# Sequence variants of a minibinder against methylmalonyl-CoA epimerase

The target is a methylmalonyl-CoA epimerase from Planctomycetota, and the sequence used may represent a single domain of the protein. The binding site spans strands, helices and loops, and combines hydrophobic side chains with basic and acidic ones.

Target sequence: MKILKIEHLGLACRSVEAAAKFYSEVLGLPIVARETLDDMKLKVVKVRTGESVLELLEPMDGEPVISKFLATRGEGIHHVCLEVEDIREAIRELKAKGYSPLWDEPKVGAGGKWVTFLRPKDTFGVLLELNQER

Starting minibinder, 77 residues: QPPYELVEIRPAPGSPDSLELVFNEPVSDQAFISLAPDYAQELDEKAGHDYNPDFSPSPDDPRVLVATFRPRPRARR

In the starting design, binder helix 1 lies across target L102, W103, F117 and L127, while binder strand 3 runs beside target R119 and K121. All structures and binding effects described here are computational estimates that have not been tested by experiment. Each design is made from the running best and compared with it. Residues belong to the binder unless identified as the target's.

## Design 1: P53V/D54S/S56N

P53V/D54S/S56N, all in strand 3, is predicted to boost binding greatly. Whereas D54 only grazes target L102, S54 hydrogen-bonds to target R119. V53 keeps the backbone hydrogen bond to that arginine, and position 56 has no stable contact before or after. The new serine bond may help, as may valine's greater suitability for a strand, but the contributions cannot be separated. All three mutations are carried forward.

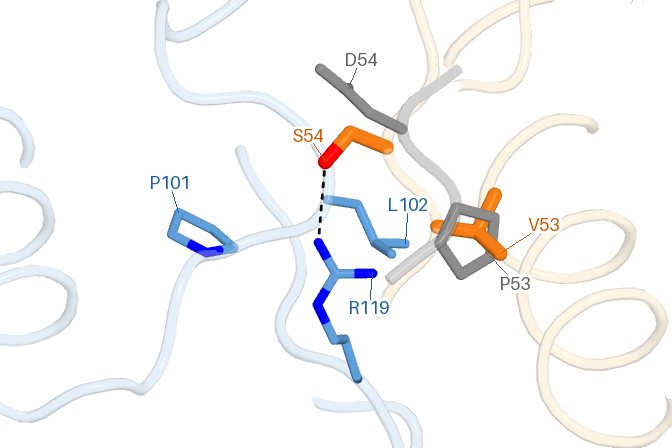
P53V and D54S beside target P101, L102 and R119, with old side chains in gray, new ones in orange and target residues in blue. Here and below, any dashes link polar atoms that lie close in one sampled model; the discussion ignores those that don't recur across predictions.

## Design 2: D38H

D38H, in helix 1, leaves predicted affinity essentially unchanged. Histidine retains the contact with target V65 and reaches target K68, but gives up the aspartate's hydrogen bond to target H78. The gains and losses appear to balance, and the running best keeps D38.

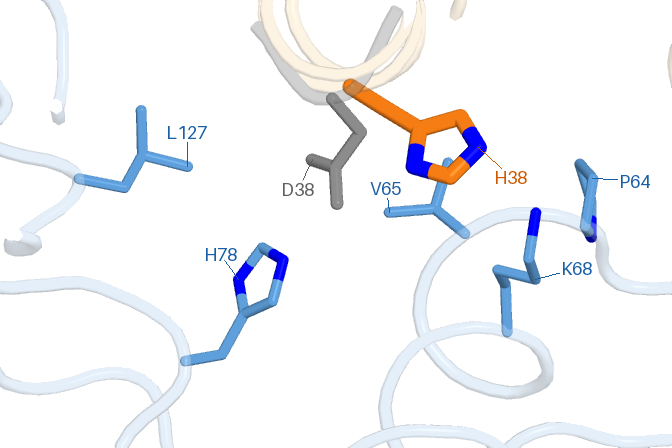
D38H with target P64, V65, K68, H78 and L127.

## Design 3: F32L

With F32L in helix 1, the modelled interface deteriorates. Leucine touches target W103 and K107 just as phenylalanine does, so the identity of the partners does not explain the decline. A flat phenyl ring may fit the tryptophan and the lysine's aliphatic stem better than a branched chain. F32 stays.

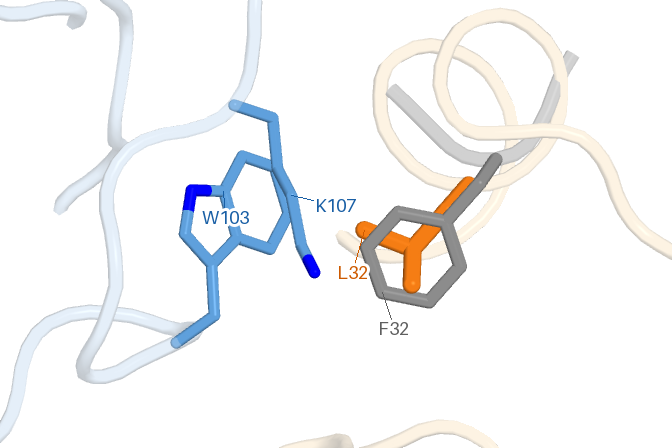
F32L next to target W103 and K107.

## Design 4: P2Q/P37V/D44W

The P2Q/P37V/D44W variant is far less likely to bind, by the model, and cannot be placed reliably on the target. In the running best, loop residue P2 only brushes target G62. In helix 1, P37 nestles among target L102, W103, F117 and L127, and D44 forms a salt bridge with target K121. Disturbing either helix position is a plausible cause, although neither is isolated. The set is discarded.

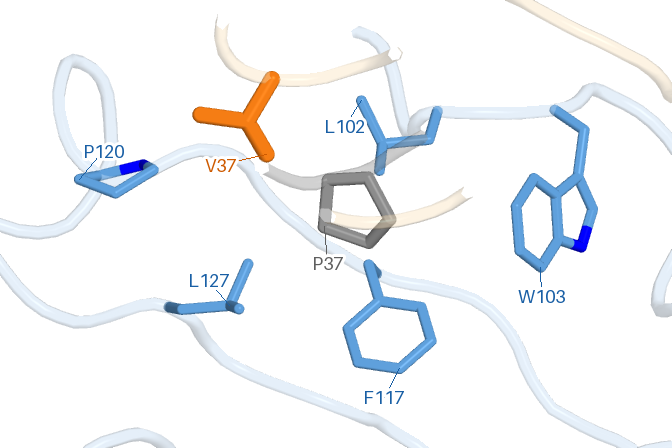
P37V among target L102, W103, F117, P120 and L127.

## Design 5: I33K

For I33K, in helix 1, the predicted effect is strongly negative. Lysine still lies against target W103 and K107 and adds a hydrogen bond to the backbone of target V108. However, Q30 loses its own bond to that backbone, and S54 loses its bond to target R119. A positive charge is probably ill suited to a largely nonpolar spot beside target K107. I33 is retained.

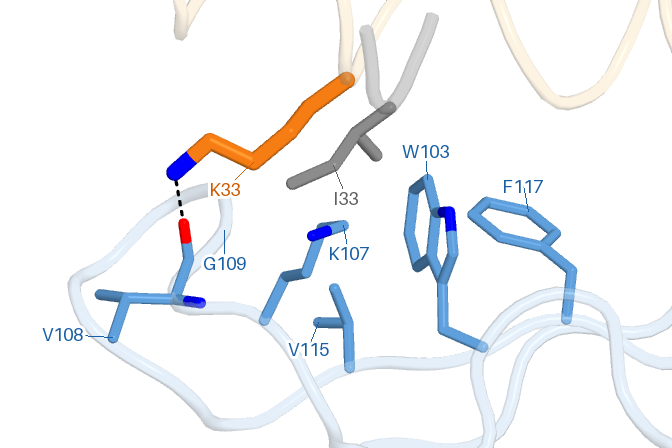
I33K with target W103, K107, V108, G109, V115 and F117.

## Design 6: I33S/Q41Y/R72D

I33S/Q41Y/R72D is predicted to diminish binding. In helix 1, the small S33 keeps target W103 but loses target K107, while Y41 extends beyond target P120 to target F69, R73, L127 and the H78 backbone. In the C-terminal loop, D72 pairs with target K121 but sits near the like-charged target D122, formerly the arginine's partner. The losses at 33 and 72 may outweigh any benefit of the tyrosine, and none of the mutations is kept.

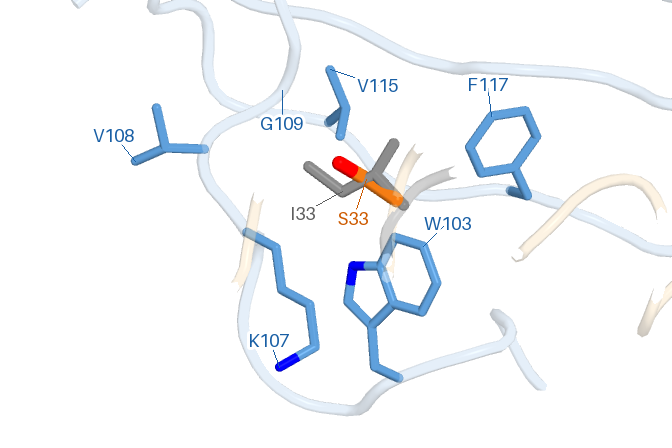
I33S with target W103, K107, V108, G109, V115 and F117.

## Design 7: D44E

With D44E in helix 1, predicted affinity is much higher. Aspartate forms a salt bridge with target K121 alone, whereas glutamate bridges to target R119 as well. The extra methylene presumably lets the same charge reach across this basic pair. Elsewhere, D29 gains a salt bridge with target K107 and I33 reaches target V115, although D38 loses its bond to target H78. D44E joins the running best.

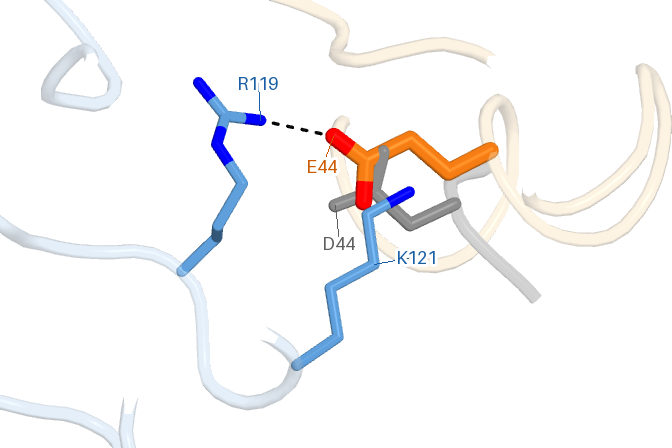
D44E beside target R119 and K121.

## Design 8: Y4F/E44P/R72E

Y4F/E44P/R72E is predicted to diminish binding severely, and no dependable bound arrangement emerges. Loop residue Y4 has only marginal contact with target D39 and M40, so suspicion falls on the other mutations. Proline at 44 removes the charge that engages target R119 and K121 and may distort helix 1, while glutamate at 72 replaces the partner of target D122 with a like charge. The running best is unchanged.

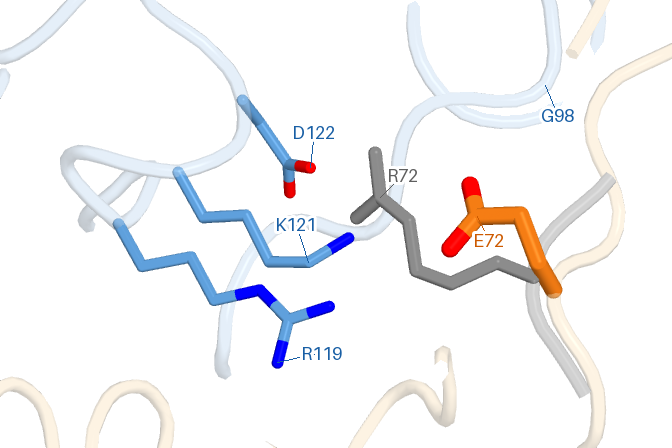
R72E with target G98, R119, K121 and D122.

## Design 9: S34T

S34T, in helix 1, has a negative predicted effect. Serine only skims target M40 and V65, and threonine makes fuller contact with the methionine. Yet D29 loses its salt bridge to target K107, and S54 its hydrogen bonds to target P101 and R119. Added bulk here may nudge the binder away from these interactions, and S34 is kept.

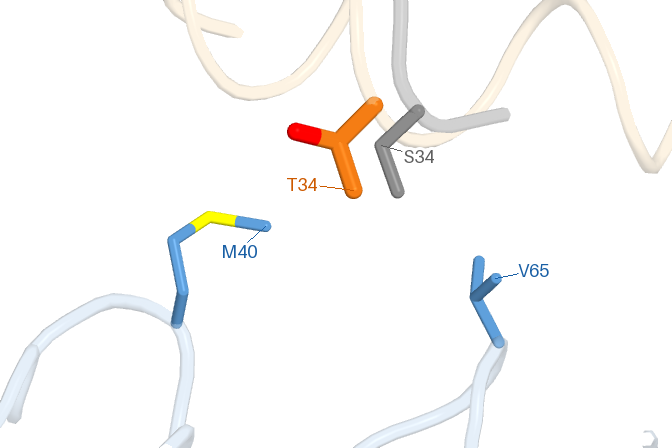
S34T near target M40 and V65.

## Design 10: S54W

After S54W in strand 3, the modelled interface deteriorates sharply. The serine hydrogen-bonds to target R119 and the backbone of target P101, whereas tryptophan simply rests against target S100 and L102. The neighbouring backbone bond between F55 and target L102 also disappears. A small polar side chain seems to let this strand approach closely, and S54 remains.

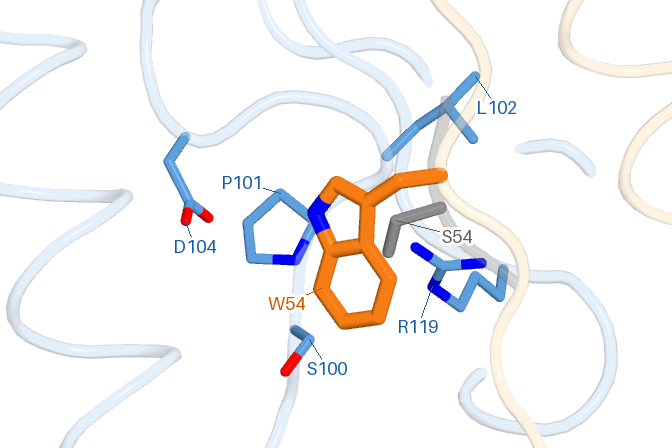
S54W with target S100, P101, L102, D104 and R119.

## Design 11: D29I/F55G/P57V

D29I/F55G/P57V makes the design much less likely to bind, by the model, and leaves its position on the target uncertain. In the running best, D29 in helix 1 pairs with target K107. In strand 3, F55 bonds backbone to backbone with target L102, and P57 leans on target K107. Loss of the charge and a more flexible, glycine-containing strand could both contribute. These mutations are dropped.

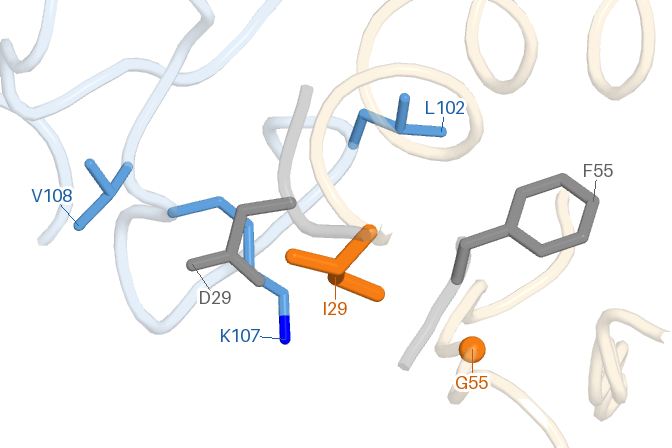
D29I and F55G with target L102, K107 and V108.

## Design 12: F32E

F32E gives lower predicted affinity. Glutamate forms a salt bridge with target K107, but the ring's contact with target W103 is gone, and D29 no longer pairs with the lysine. The design thus appears to swap one ion pair for another while surrendering nonpolar packing. Phenylalanine is retained.

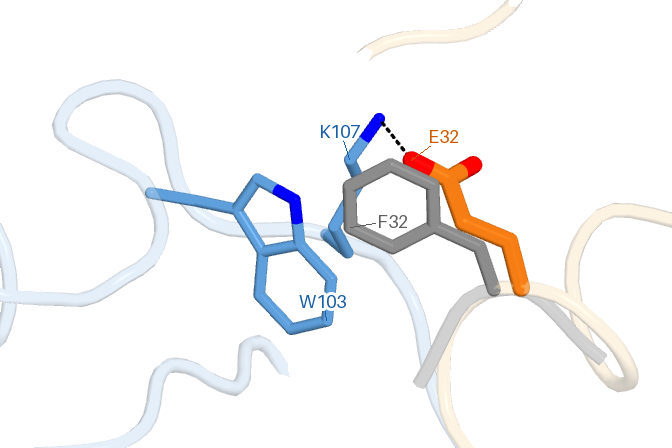
F32E next to target W103 and K107.

## Design 13: R72P

R72P, in the C-terminal loop, is predicted to diminish binding. Arginine lies along target K121 and forms a salt bridge with target D122, while proline makes only glancing contact with the lysine. E44 and Y51 also lose their polar links to target K121. Arginine seems useful here despite the positive charges nearby, and it stays in the running best.

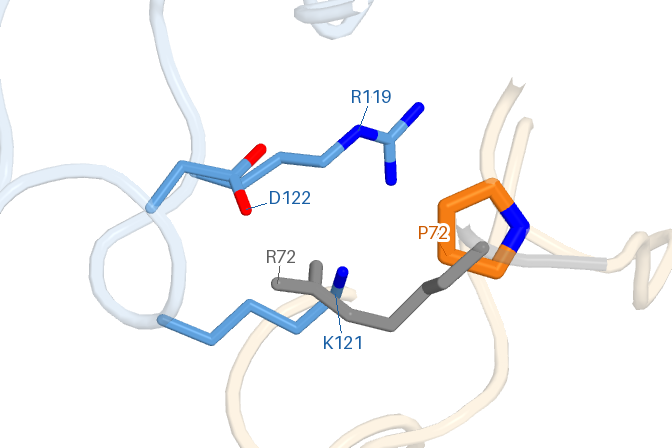
R72P beside target R119, K121 and D122.

## Design 14: D29I/D38W/R76W

For D29I/D38W/R76W, predicted affinity is far lower. I29 cannot form the salt bridge with target K107, W38 contacts target K68 in place of V65, and loop residue W76 loses the arginine's contact with target Y99. The S54 hydrogen bonds are lost too. Replacing these charged residues with hydrophobic ones apparently yields little useful packing, though no single mutation can be blamed. None is adopted.

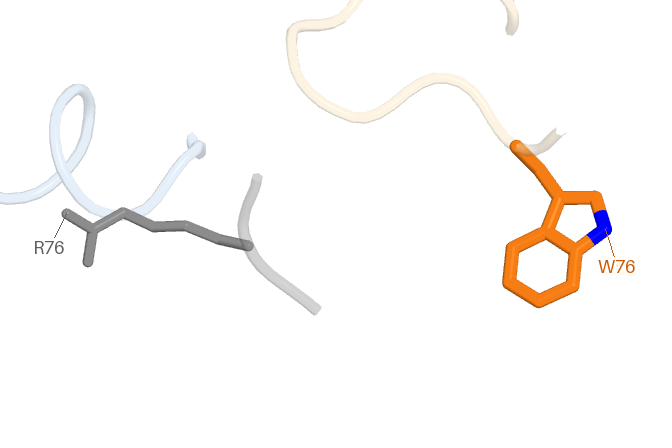
R76W, with the old binder superposed on the new pose and no target residue near enough to be drawn.

## Design 15: I33P

With I33P, the modelled interface deteriorates greatly. Proline touches target W103 and G109 but loses the isoleucine's contacts with target K107 and V115. Nearby D29, Q30 and A31 lose contacts as well. Proline lacks a backbone amide hydrogen and may therefore distort this part of helix 1. The running best keeps I33.

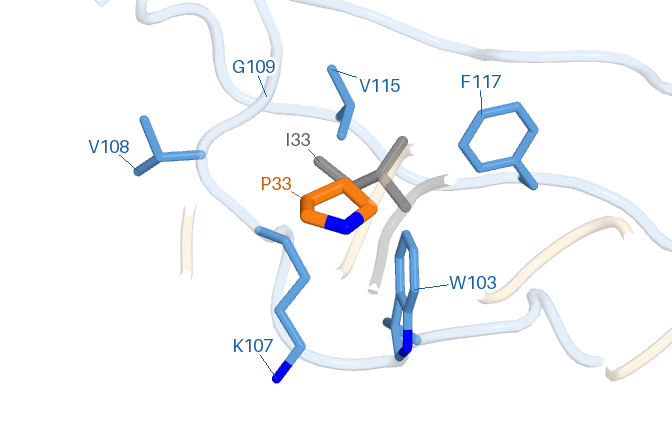
I33P with target W103, K107, V108, G109, V115 and F117.

## Design 16: A31M/F32Y/I33L

A31M/F32Y/I33L, at consecutive helix 1 positions, has a negative predicted effect. M31 keeps target M40 and adds target P64. Y32 gains a hydrogen bond to target W103 but loses target K107, and L33 no longer reaches target V115. This surface may be sensitive to shape even among similar side chains, although the individual effects are unresolved. The set is not kept.

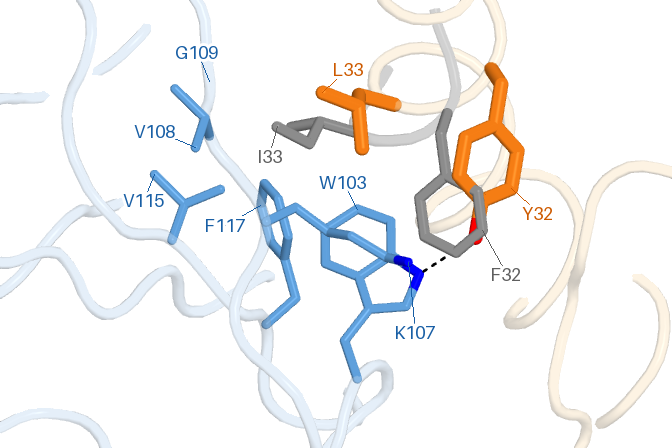
I33L and F32Y with target W103, K107, V108, G109, V115 and F117.

## Design 17: E25R

E25R, in the loop before helix 1, is predicted to boost binding. Glutamate has no persistent contact, whereas arginine forms a salt bridge with target D39 and hydrogen-bonds to its backbone. A long, positive side chain plausibly complements this acidic edge of the site. In addition, S28 bonds to target D39, the Q1 backbone bonds to target K41, and D38 pairs with target K68. E25R is carried forward.

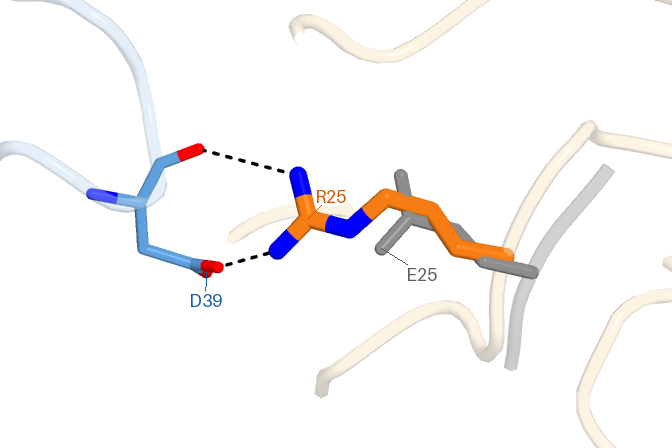
E25R beside target D39.

## Design 18: P3D

For P3D, in the N-terminal loop, the predicted effect is roughly neutral. Aspartate replaces the proline's packing against target K41 with a salt bridge and stays in contact with target G62. Meanwhile R25 loses its bond to the backbone of target D39, and D38 its pairing with target K68, which may cancel the gain. P3 is retained.

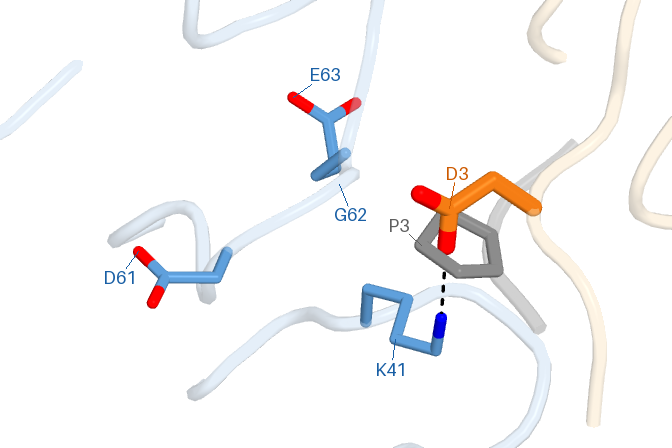
P3D with target K41, D61, G62 and E63.

## Design 19: Y4R/S28H/S34F

The Y4R/S28H/S34F variant is far less likely to bind, by the model. Neither loop residue, R4 or H28, holds a stable contact, and the S28 bond to target D39 is lost. F34 meets target M40, V65, I66, H78 and H79, but the binder shifts, and Q1 and P3 lose contacts. As with S34T, extra bulk at 34 may displace the binder, although here it is not tested alone. The set is rejected.

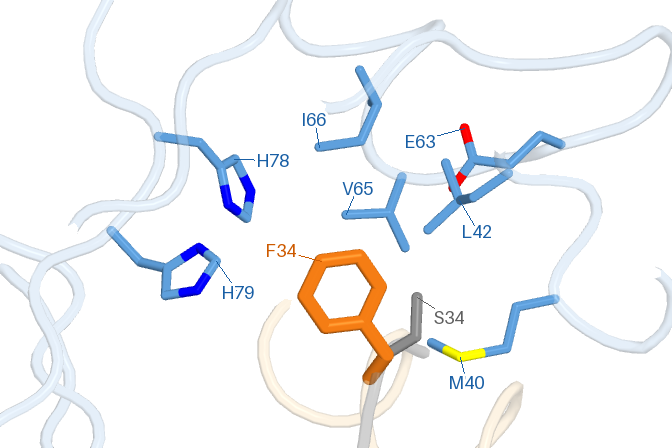
S34F among target M40, L42, E63, V65, I66, H78 and H79.

## Overall best: E25R/D44E/P53V/D54S/S56N

Design 17 is the best of the series, combining E25R with the mutations of designs 1 and 7. Its predicted affinity is far higher than that of the starting design, and its interface is modelled with confidence.

Final sequence: QPPYELVEIRPAPGSPDSLELVFNRPVSDQAFISLAPDYAQELEEKAGHDYNVSFNPSPDDPRVLVATFRPRPRARR

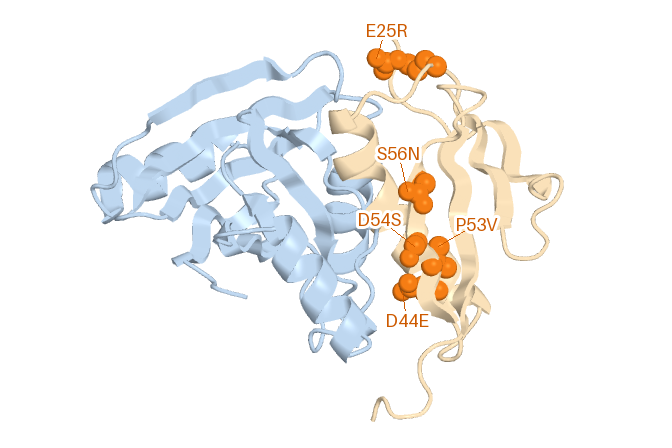
The whole final complex, with the target in pale blue, the binder in pale orange and the side chains that differ from the start as orange spheres.

## What the target wants from a binder

The predictions favor a closely fitted hydrophobic face on helix 1. Phenylalanine at 32 lies against target W103 and K107, and isoleucine at 33 reaches further to target V115 and F117. Proline at 37 sits among target L102, W103, F117 and L127, although it is varied only in combination.

Around this core, the predictions favor complementary charges with enough reach: glutamate at 44 for target R119 and K121, arginine at 25 for target D39, and arginine at 72 for target D122. Aspartate at 29 pairs with target K107, but the evidence for it is indirect. Strand 3 does best with a small hydrogen-bonding serine at 54, flanked by backbone bonds from positions 53 and 55. Positions 3 and 38 tolerate aspartate and histidine, respectively.

The models disfavor charged residues at 32 or 33, leucine at 32, proline at 33 or 72, and added bulk at 34 or 54. Several variants gain contacts at the mutated position yet have lower predicted affinity, so a new contact should be weighed against what is lost across the rest of the interface.